Researcher: The target is a trypsin-like peptidase domain-containing protein from Mariprofundus sp. NF.

Target sequence: MGSDSDASNRNNIDESIVRVVTPEGGGTGFYINKDGLLITNAHVIESYNEVRVESFAGGHSISCPVVRKVDDYDVALVKCDTVSLPVRLPWKGWVQRGESVNAIGAPFGKPAILTKGVVSNHLTEEELIRSDVEIHPGNSGGPLFNSKWEAIGITTSNYAIPVMGLEGESVDVTVPGITKAIPILRALKVLNIKVHHRK

Starting binder: RPRRDPVSSRLMRRGGRYLALLVFDDGTAVAVFIDDDEARAVVYPNAEALVEAVRRLAARYGFVSGNMSAEELLRQ

A model of the two together, with the target as the first chain:
Amino acid sequence: MGSDSDASNRNNIDESIVRVVTPEGGGTGFYINKDGLLITNAHVIESYNEVRVESFAGGHSISCPVVRKVDDYDVALVKCDTVSLPVRLPWKGWVQRGESVNAIGAPFGKPAILTKGVVSNHLTEEELIRSDVEIHPGNSGGPLFNSKWEAIGITTSNYAIPVMGLEGESVDVTVPGITKAIPILRALKVLNIKVHHRK
Amino acid sequence: RPRRDPVSSRLMRRGGRYLALLVFDDGTAVAVFIDDDEARAVVYPNAEALVEAVRRLAARYGFVSGNMSAEELLRQ
């Protein structure tokens, strides 16, 4: 693979990633086909049937219906009436510990931010991708990319671990700097989506 | 289940291992050790107890230099 291919992939990525906005807040999403189909988290959509989708470059936004939401897996599918540039998807769903990853999202009112990290777990059938990539408020629903710039997951939140407090209370504590992502092929499966991989 | 966010945290990484030191608004502290597919957490009544308990472990696994002070361990 030549350097031109890698540079082209990087240059086009901001066009595939969008802000997803509701009256109560926002998150990130990304297109998975050329016809305005995009993925985000269910919790970003909340209970709304329609959301605003804004380009990262700013100044352009449209209102798009939510076409499917699967709360148990925290994924949602939105269809915008637009031509879009999809992210690249992996041929296989394998994710390995130590694999380099990049996350992209837009904090409130700020330009898109790229952060880097590595996968910290061996992915099995039931768990999310865990990594030390840094995320901020507003990153929820955005893509997690591998070193080939294929979207391997959907970033959702910081990792949280259940603990028993000193008074016996059960709580989940957030671990800043460790993030969770939903594996992309699992998300596509539960959303009942077939997509063509770009060649 | 209720969720708590720390008011102060530090994450250290060494190879495939992580040590997170978390301090909360009531002064309690949590150490989270993450290795491969395992994660475990221990709650302490305060940051000083956390540091006393984990300083040697952090140095043993190479997260920090030996003889690191409590202040240095909780910096950031």

Modeller: Every structure and outcome here is a computed prediction, with no laboratory measurement behind it.

Researcher: The binder's Pro6 rests on target Thr174 and Pro176. Its Tyr18 contacts target Ser120, Asp132 and Ile178, hydrogen-bonding to the aspartate. Are Pro6 to Glu and Tyr18 to Asn likely to make it stickier?

Modeller: No, likely far less sticky, with no dependable binding pose. Losing proline's rigidity or tyrosine's broad ring could each be responsible.

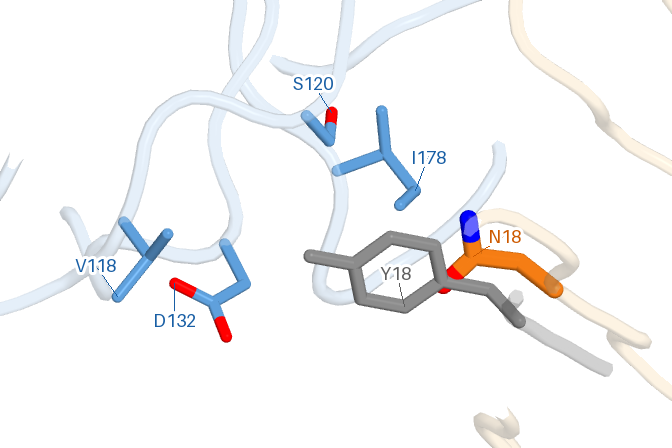
Tyr18 to Asn near target Ser120, Asp132 and Ile178, with the old side chain gray, the new one orange and target residues blue. In every panel, a dashed line is a polar contact in that particular model; a bond that most other predictions lack is treated as absent in the text.

Researcher: Binder Arg3 hydrogen-bonds to target Thr174, Arg4 lies against target Val171, and Ala41 meets target Ile161. With Arg3 to Asn, Arg4 to Ala and Ala41 to Ser, does it hold on differently?

Modeller: Yes, it is predicted to lose hold. Asn3 moves to target Asp172, Ala4 keeps its backbone bonds but leaves Val171, and Ser41 leaves Ile161. Binder Pro2 also loses its backbone bond to Asp172, so the N-terminal loop may be less well anchored.

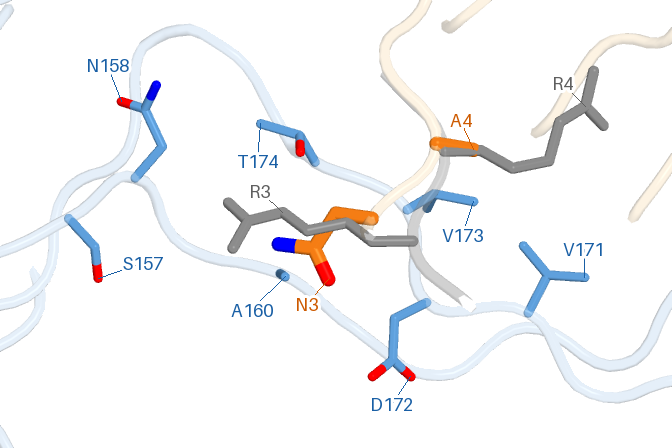
Arg4 to Ala and Arg3 to Asn beside target Val171, Asp172 and Thr174.

Researcher: Binder Leu22 grazes target residues 173 to 176, and Asp36 forms a salt bridge with target Arg97. Is binding worse or better with Leu22 to Phe and Asp36 to Asn?

Modeller: Much worse in the prediction, and no convincing complex forms. The ring may crowd the interface, or the lost charge may matter.

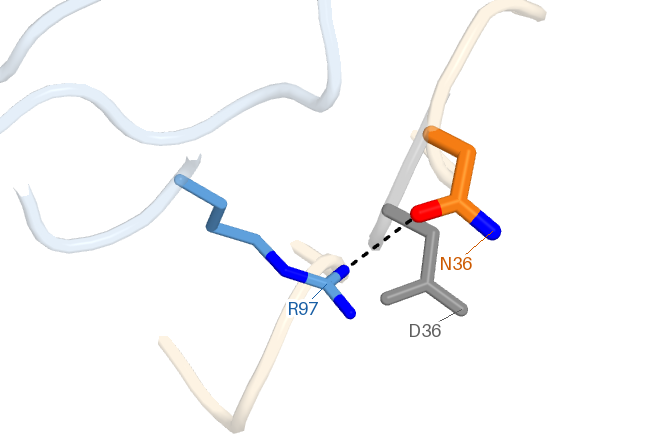
Asp36 to Asn beside target Arg97.

Researcher: In the binder's N-terminal loop, Pro2 touches target Val171 and Asp172, Arg3 bonds to Thr174, and Pro6 meets Thr174 and Pro176. Do Pro2 to Ala, Arg3 to Ser and Pro6 to His push affinity up or down?

Modeller: Sharply down, as modelled, leaving the pose uncertain. Removing both prolines might make the loop too flexible.

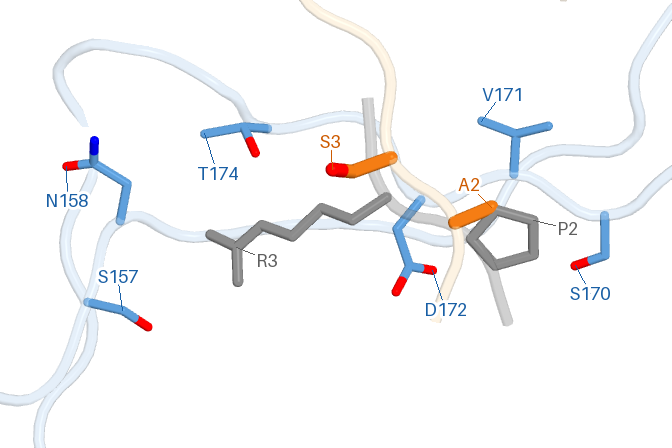
Arg3 to Ser and Pro2 to Ala near target Val171, Asp172 and Thr174.

Researcher: Are Arg3 to Val, at that Thr174 bond, and Ile34 to Met, on a binder strand facing target Tyr159, likely to make it stickier?

Modeller: No, likely about unchanged, so the starting design remains the running best. Val3 loses the hydrogen bond, and Met34 trades Tyr159 for target Ile178. Both original contacts seem replaceable, unless the effects cancel.

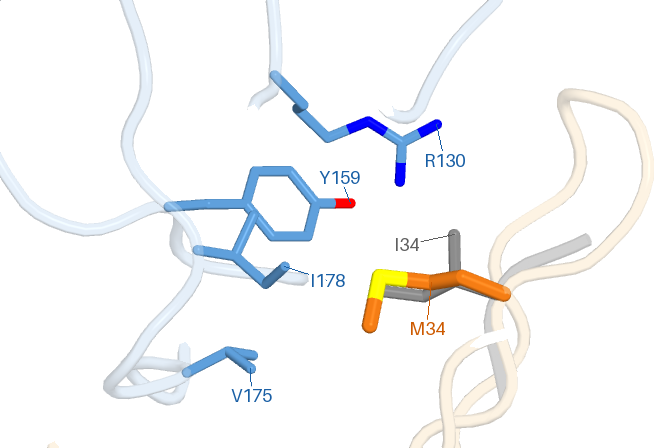
Ile34 to Met among target Tyr159, Val175 and Ile178.

Researcher: Binder Arg4 covers target Val171, while Arg40 brushes target Ile161 and Ala41 sits against it. Does the hold change with Arg4 to Met, Arg40 to Ile and Ala41 to Leu?

Modeller: Yes, the predicted hold is far weaker, without a reliable pose. Leucine may not fit alanine's space, though any of these mutations could contribute.

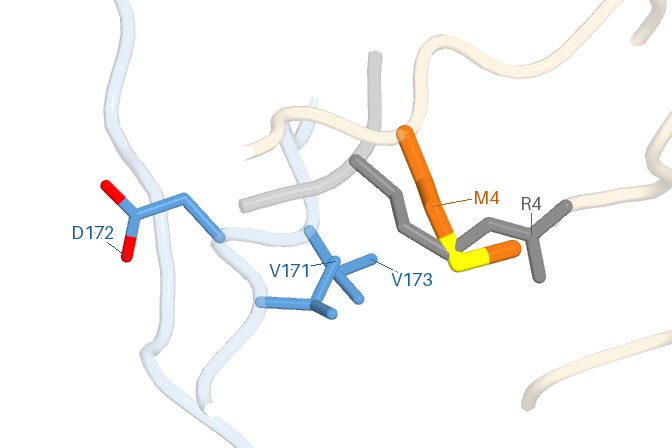
Arg4 to Met beside target Val171, Asp172 and Val173.

Researcher: Binder Leu11 contacts target Gly177 and Ile178, Leu22 skims target Val173, and Val43 meets target Val163 and Leu166. Is binding worse or better with Leu11 to Ala, Leu22 to Ala and Val43 to Ala?

Modeller: Far worse, by prediction, with no clear placement on the target. Trimming these strand residues probably removes hydrophobic packing and may weaken the binder's own fold.

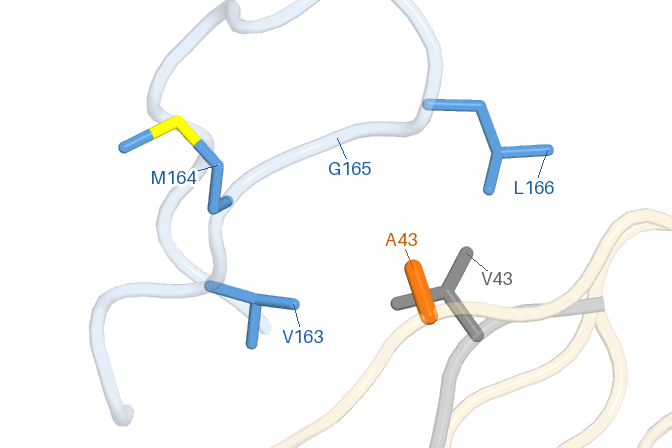
Val43 to Ala near target Val163 and Leu166.

Researcher: What about Leu11 to Arg, at that same Ile178 contact, with Tyr44 to Phe, at the fringe of target Leu166? Up or down?

Modeller: Predicted affinity goes far down. Arg11 keeps Gly177 but loses Ile178, Phe44 remains peripheral, and binder Asp37 loses its bond to target His122. A charged side chain probably suits this nonpolar spot poorly.

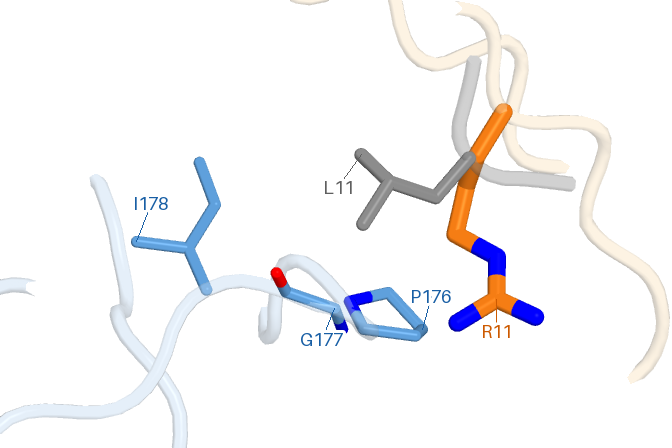
Leu11 to Arg beside target Pro176, Gly177 and Ile178.

Researcher: Binder Leu22 and Val30 lightly touch target Val173, and Asp37 bonds to the backbone of target His122. Are Leu22 to Phe, Val30 to Ile and Asp37 to Leu likely to make it stickier?

Modeller: No, likely much less sticky, and the pose is unresolved. Both designs containing Phe22 fare badly, which suggests crowding without isolating it.

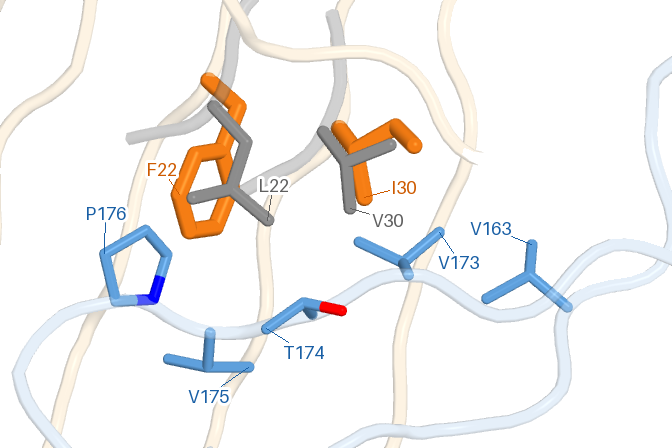
Leu22 to Phe and Val30 to Ile near target Val163, Val173 and Val175.

Researcher: Binder Pro2 lies on target Val171 and bonds to Asp172's backbone, while Gly16, in a loop, hardly reaches target Arg97. Do Pro2 to Arg and Gly16 to Leu change the hold?

Modeller: Yes, it is expected to hold better, and this becomes the running best. Arg2 preserves proline's contacts. Leu16 nestles against target Arg97 and Gly98, with a backbone hydrogen bond to Arg97. Binder Asp35 gains a salt bridge to Arg97, and Asp36 bonds to target His122 as Asp37 lets go. Fuller coverage around Arg97 plausibly helps, although the mutations come together.

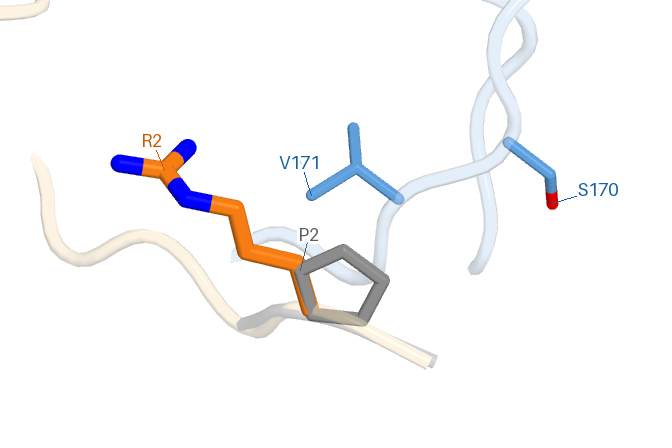
Pro2 to Arg beside target Ser170 and Val171.

Researcher: Binder Glu38 in a strand, Arg56 in a helix and Ser69 in a loop make no lasting target contact. Is binding worse or better with Glu38 to Lys, Arg56 to Pro and Ser69 to Pro?

Modeller: Better in the prediction, so all three join the running best. The new residues also lack steady contacts, so the interface doesn't explain the gain.

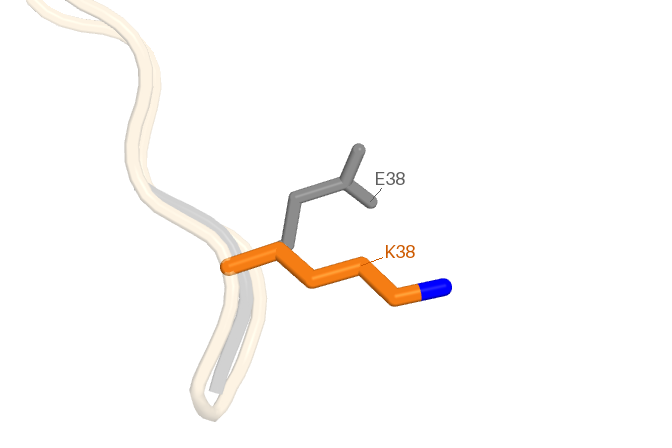
Glu38 to Lys, with no target residue close enough to draw.

Researcher: Binder Arg4 covers target Val171, Asp35 pairs with target Arg97, and Arg40 brushes target Ile161. Do Arg4 to Asn, Asp35 to Glu and Arg40 to Trp push affinity up or down?

Modeller: Down, as computed. Asn4 keeps its backbone bonds but loses Val171, Glu35 drops the salt bridge, and Trp40 adds no real contact. Binder Leu16 also loses its bond to Arg97. Charge alone seems insufficient at position 35, where length may matter too.

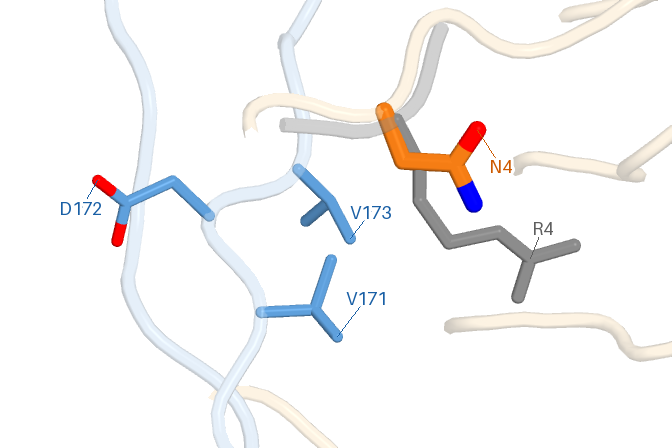
Arg4 to Asn beside target Val171, Asp172 and Val173.

Researcher: Binder Val32 meets target Ile161 and Val175, Asp36 touches target Arg97, His122 and Arg130, and Val43 meets target Val163 and Leu166. Are Val32 to Phe, Asp36 to Glu and Val43 to Trp likely to make it stickier?

Modeller: No, likely far less sticky. Both rings reach more of the target, including Val173, and Glu36 forms a salt bridge with Arg97 but loses the His122 hydrogen bond. Meanwhile binder Leu22, Ile34 and Ala41 lose their packing. The added bulk may pry neighbours away.

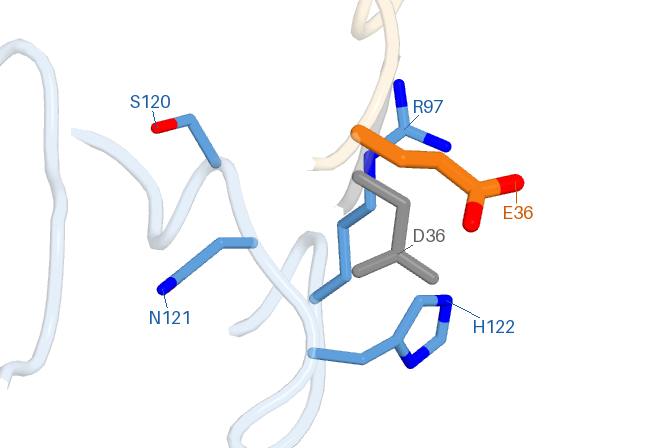
Asp36 to Glu near target Arg97 and His122.

Researcher: Binder Val54 in the helix and Gly62 in a strand have no stable target contacts. Do Val54 to Thr and Gly62 to Asp change the hold?

Modeller: Yes, the modelled hold improves, giving a new running best. Neither engages the target. Binder Val64 now meets target Asp132, while Ala41 and Val43 ease away from target Ile161 and Val163. Those shifts don't clearly account for the improvement.

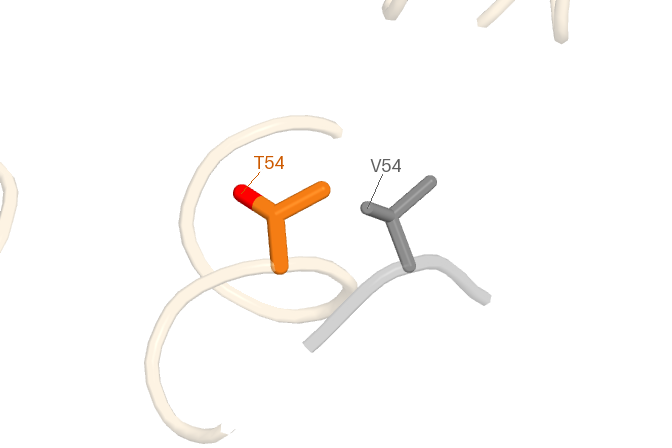
Val54 to Thr, with no target residue near enough to show.

Researcher: Binder Tyr18 spans target Ser120, Asp132 and Ile178, and Ile34 lies on target Tyr159. Is binding worse or better with Tyr18 to Lys and Ile34 to Leu?

Modeller: Predicted to be much worse, with no trustworthy pose. Position 34 tolerated methionine earlier, so I suspect the lost tyrosine. Lysine could pair with Asp132 but lacks the ring's flat surface.

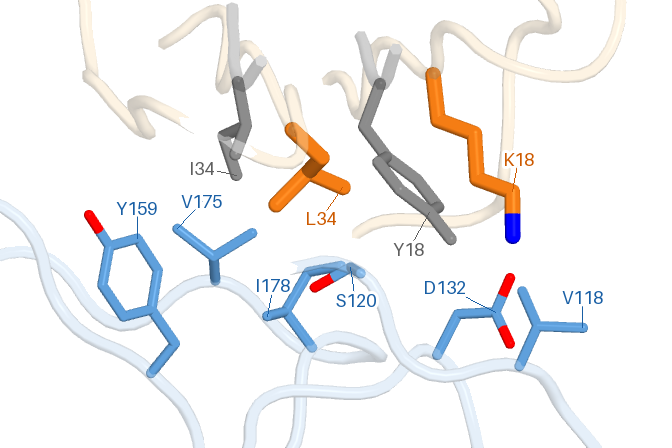
Tyr18 to Lys and Ile34 to Leu, overlaid on the earlier design's pose, near target Asp132, Tyr159 and Ile178.

Researcher: Binder Val32 sits against target Ile161 and Val175, while Asp37 and Arg40 only graze target Arg130 and Ile161, respectively. Do Val32 to Ser, Asp37 to Arg and Arg40 to Gln push affinity up or down?

Modeller: Steeply down in the prediction, and the binder finds no definite position. Serine may leave a hydrophobic patch uncovered, and Arg37 could repel Arg130.

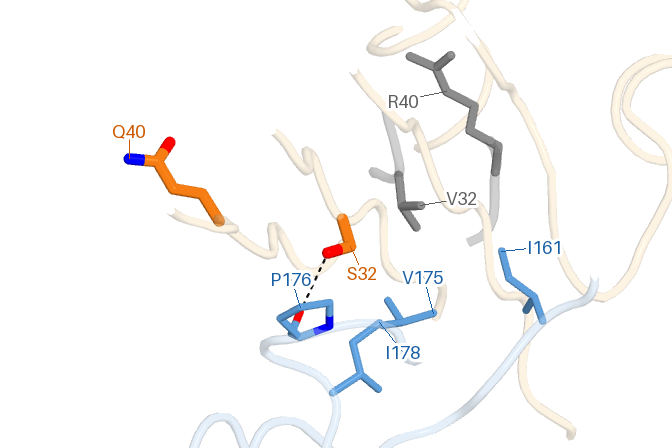
Val32 to Ser and Arg40 to Gln near target Ile161 and Val175.

Researcher: Binder Asp36 hydrogen-bonds to target His122 and Arg130, and Ala41 now just skims target Ile161 and Val163. Are Asp36 to Leu and Ala41 to Val likely to make it stickier?

Modeller: No, likely far less sticky. Leu36 keeps the backbone bond to Arg130 but loses His122. Val41 contacts Ile161 and Val163, yet binder Val32 loses target Val175. New salt bridges, from binder Arg2 to target Glu169 and binder Asp37 to Arg130, apparently don't compensate.

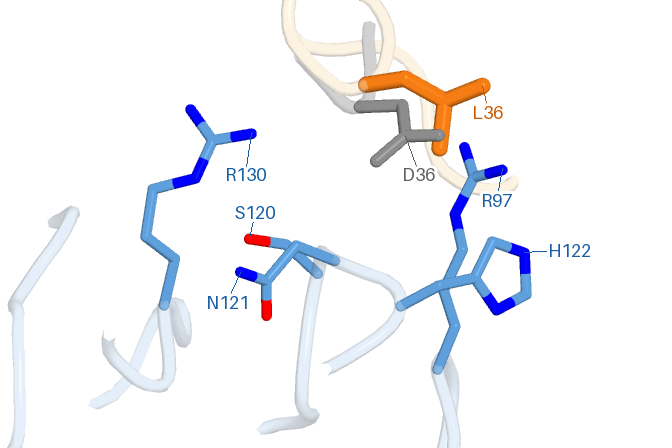
Asp36 to Leu among target Arg97, His122 and Arg130.

Researcher: Which design is best overall?

Modeller: The one carrying Pro2 to Arg, Gly16 to Leu, Glu38 to Lys, Val54 to Thr, Arg56 to Pro, Gly62 to Asp and Ser69 to Pro. It is predicted to bind far better than the start, with a confident interface.

Final sequence: RRRRDPVSSRLMRRGLRYLALLVFDDGTAVAVFIDDDKARAVVYPNAEALVEATRPLAARYDFVSGNMPAEELLRQ

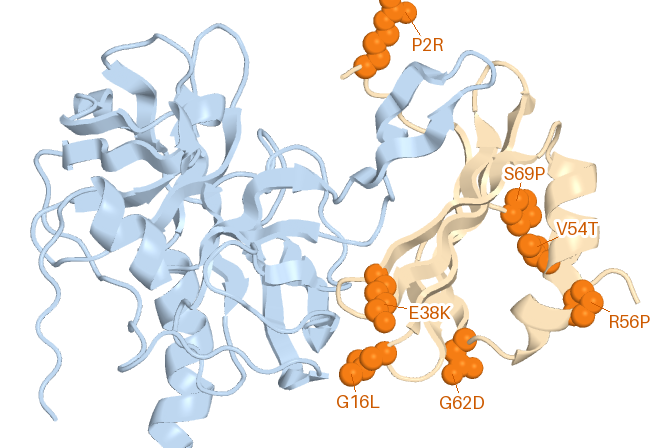
The final complex, with the target pale blue, the binder pale orange and changed side chains as orange spheres.

Researcher: What does this target want from a binder?

Modeller: Every design combines mutations, so individual preferences are inferred. The predictions favor an N-terminal loop whose backbone pairs with target Asp172 and Thr174, with binder Arg4 over Val171 and Pro6 against Pro176. They favor medium-sized hydrophobic residues at binder positions 11, 22, 32 and 34, covering target Ile178, Val173, Ile161, Val175 and Tyr159. Binder Tyr18 and Arg13 complement target Asp132, while Leu16 and the short, acidic Asp35 and Asp36 suit the region around target Arg97 and His122.

The predictions argue against losing Tyr18 or Asp36, putting polar side chains at binder positions 11 or 32, and adding bulk at 22, 32, 41 or 43, even when it creates new contacts.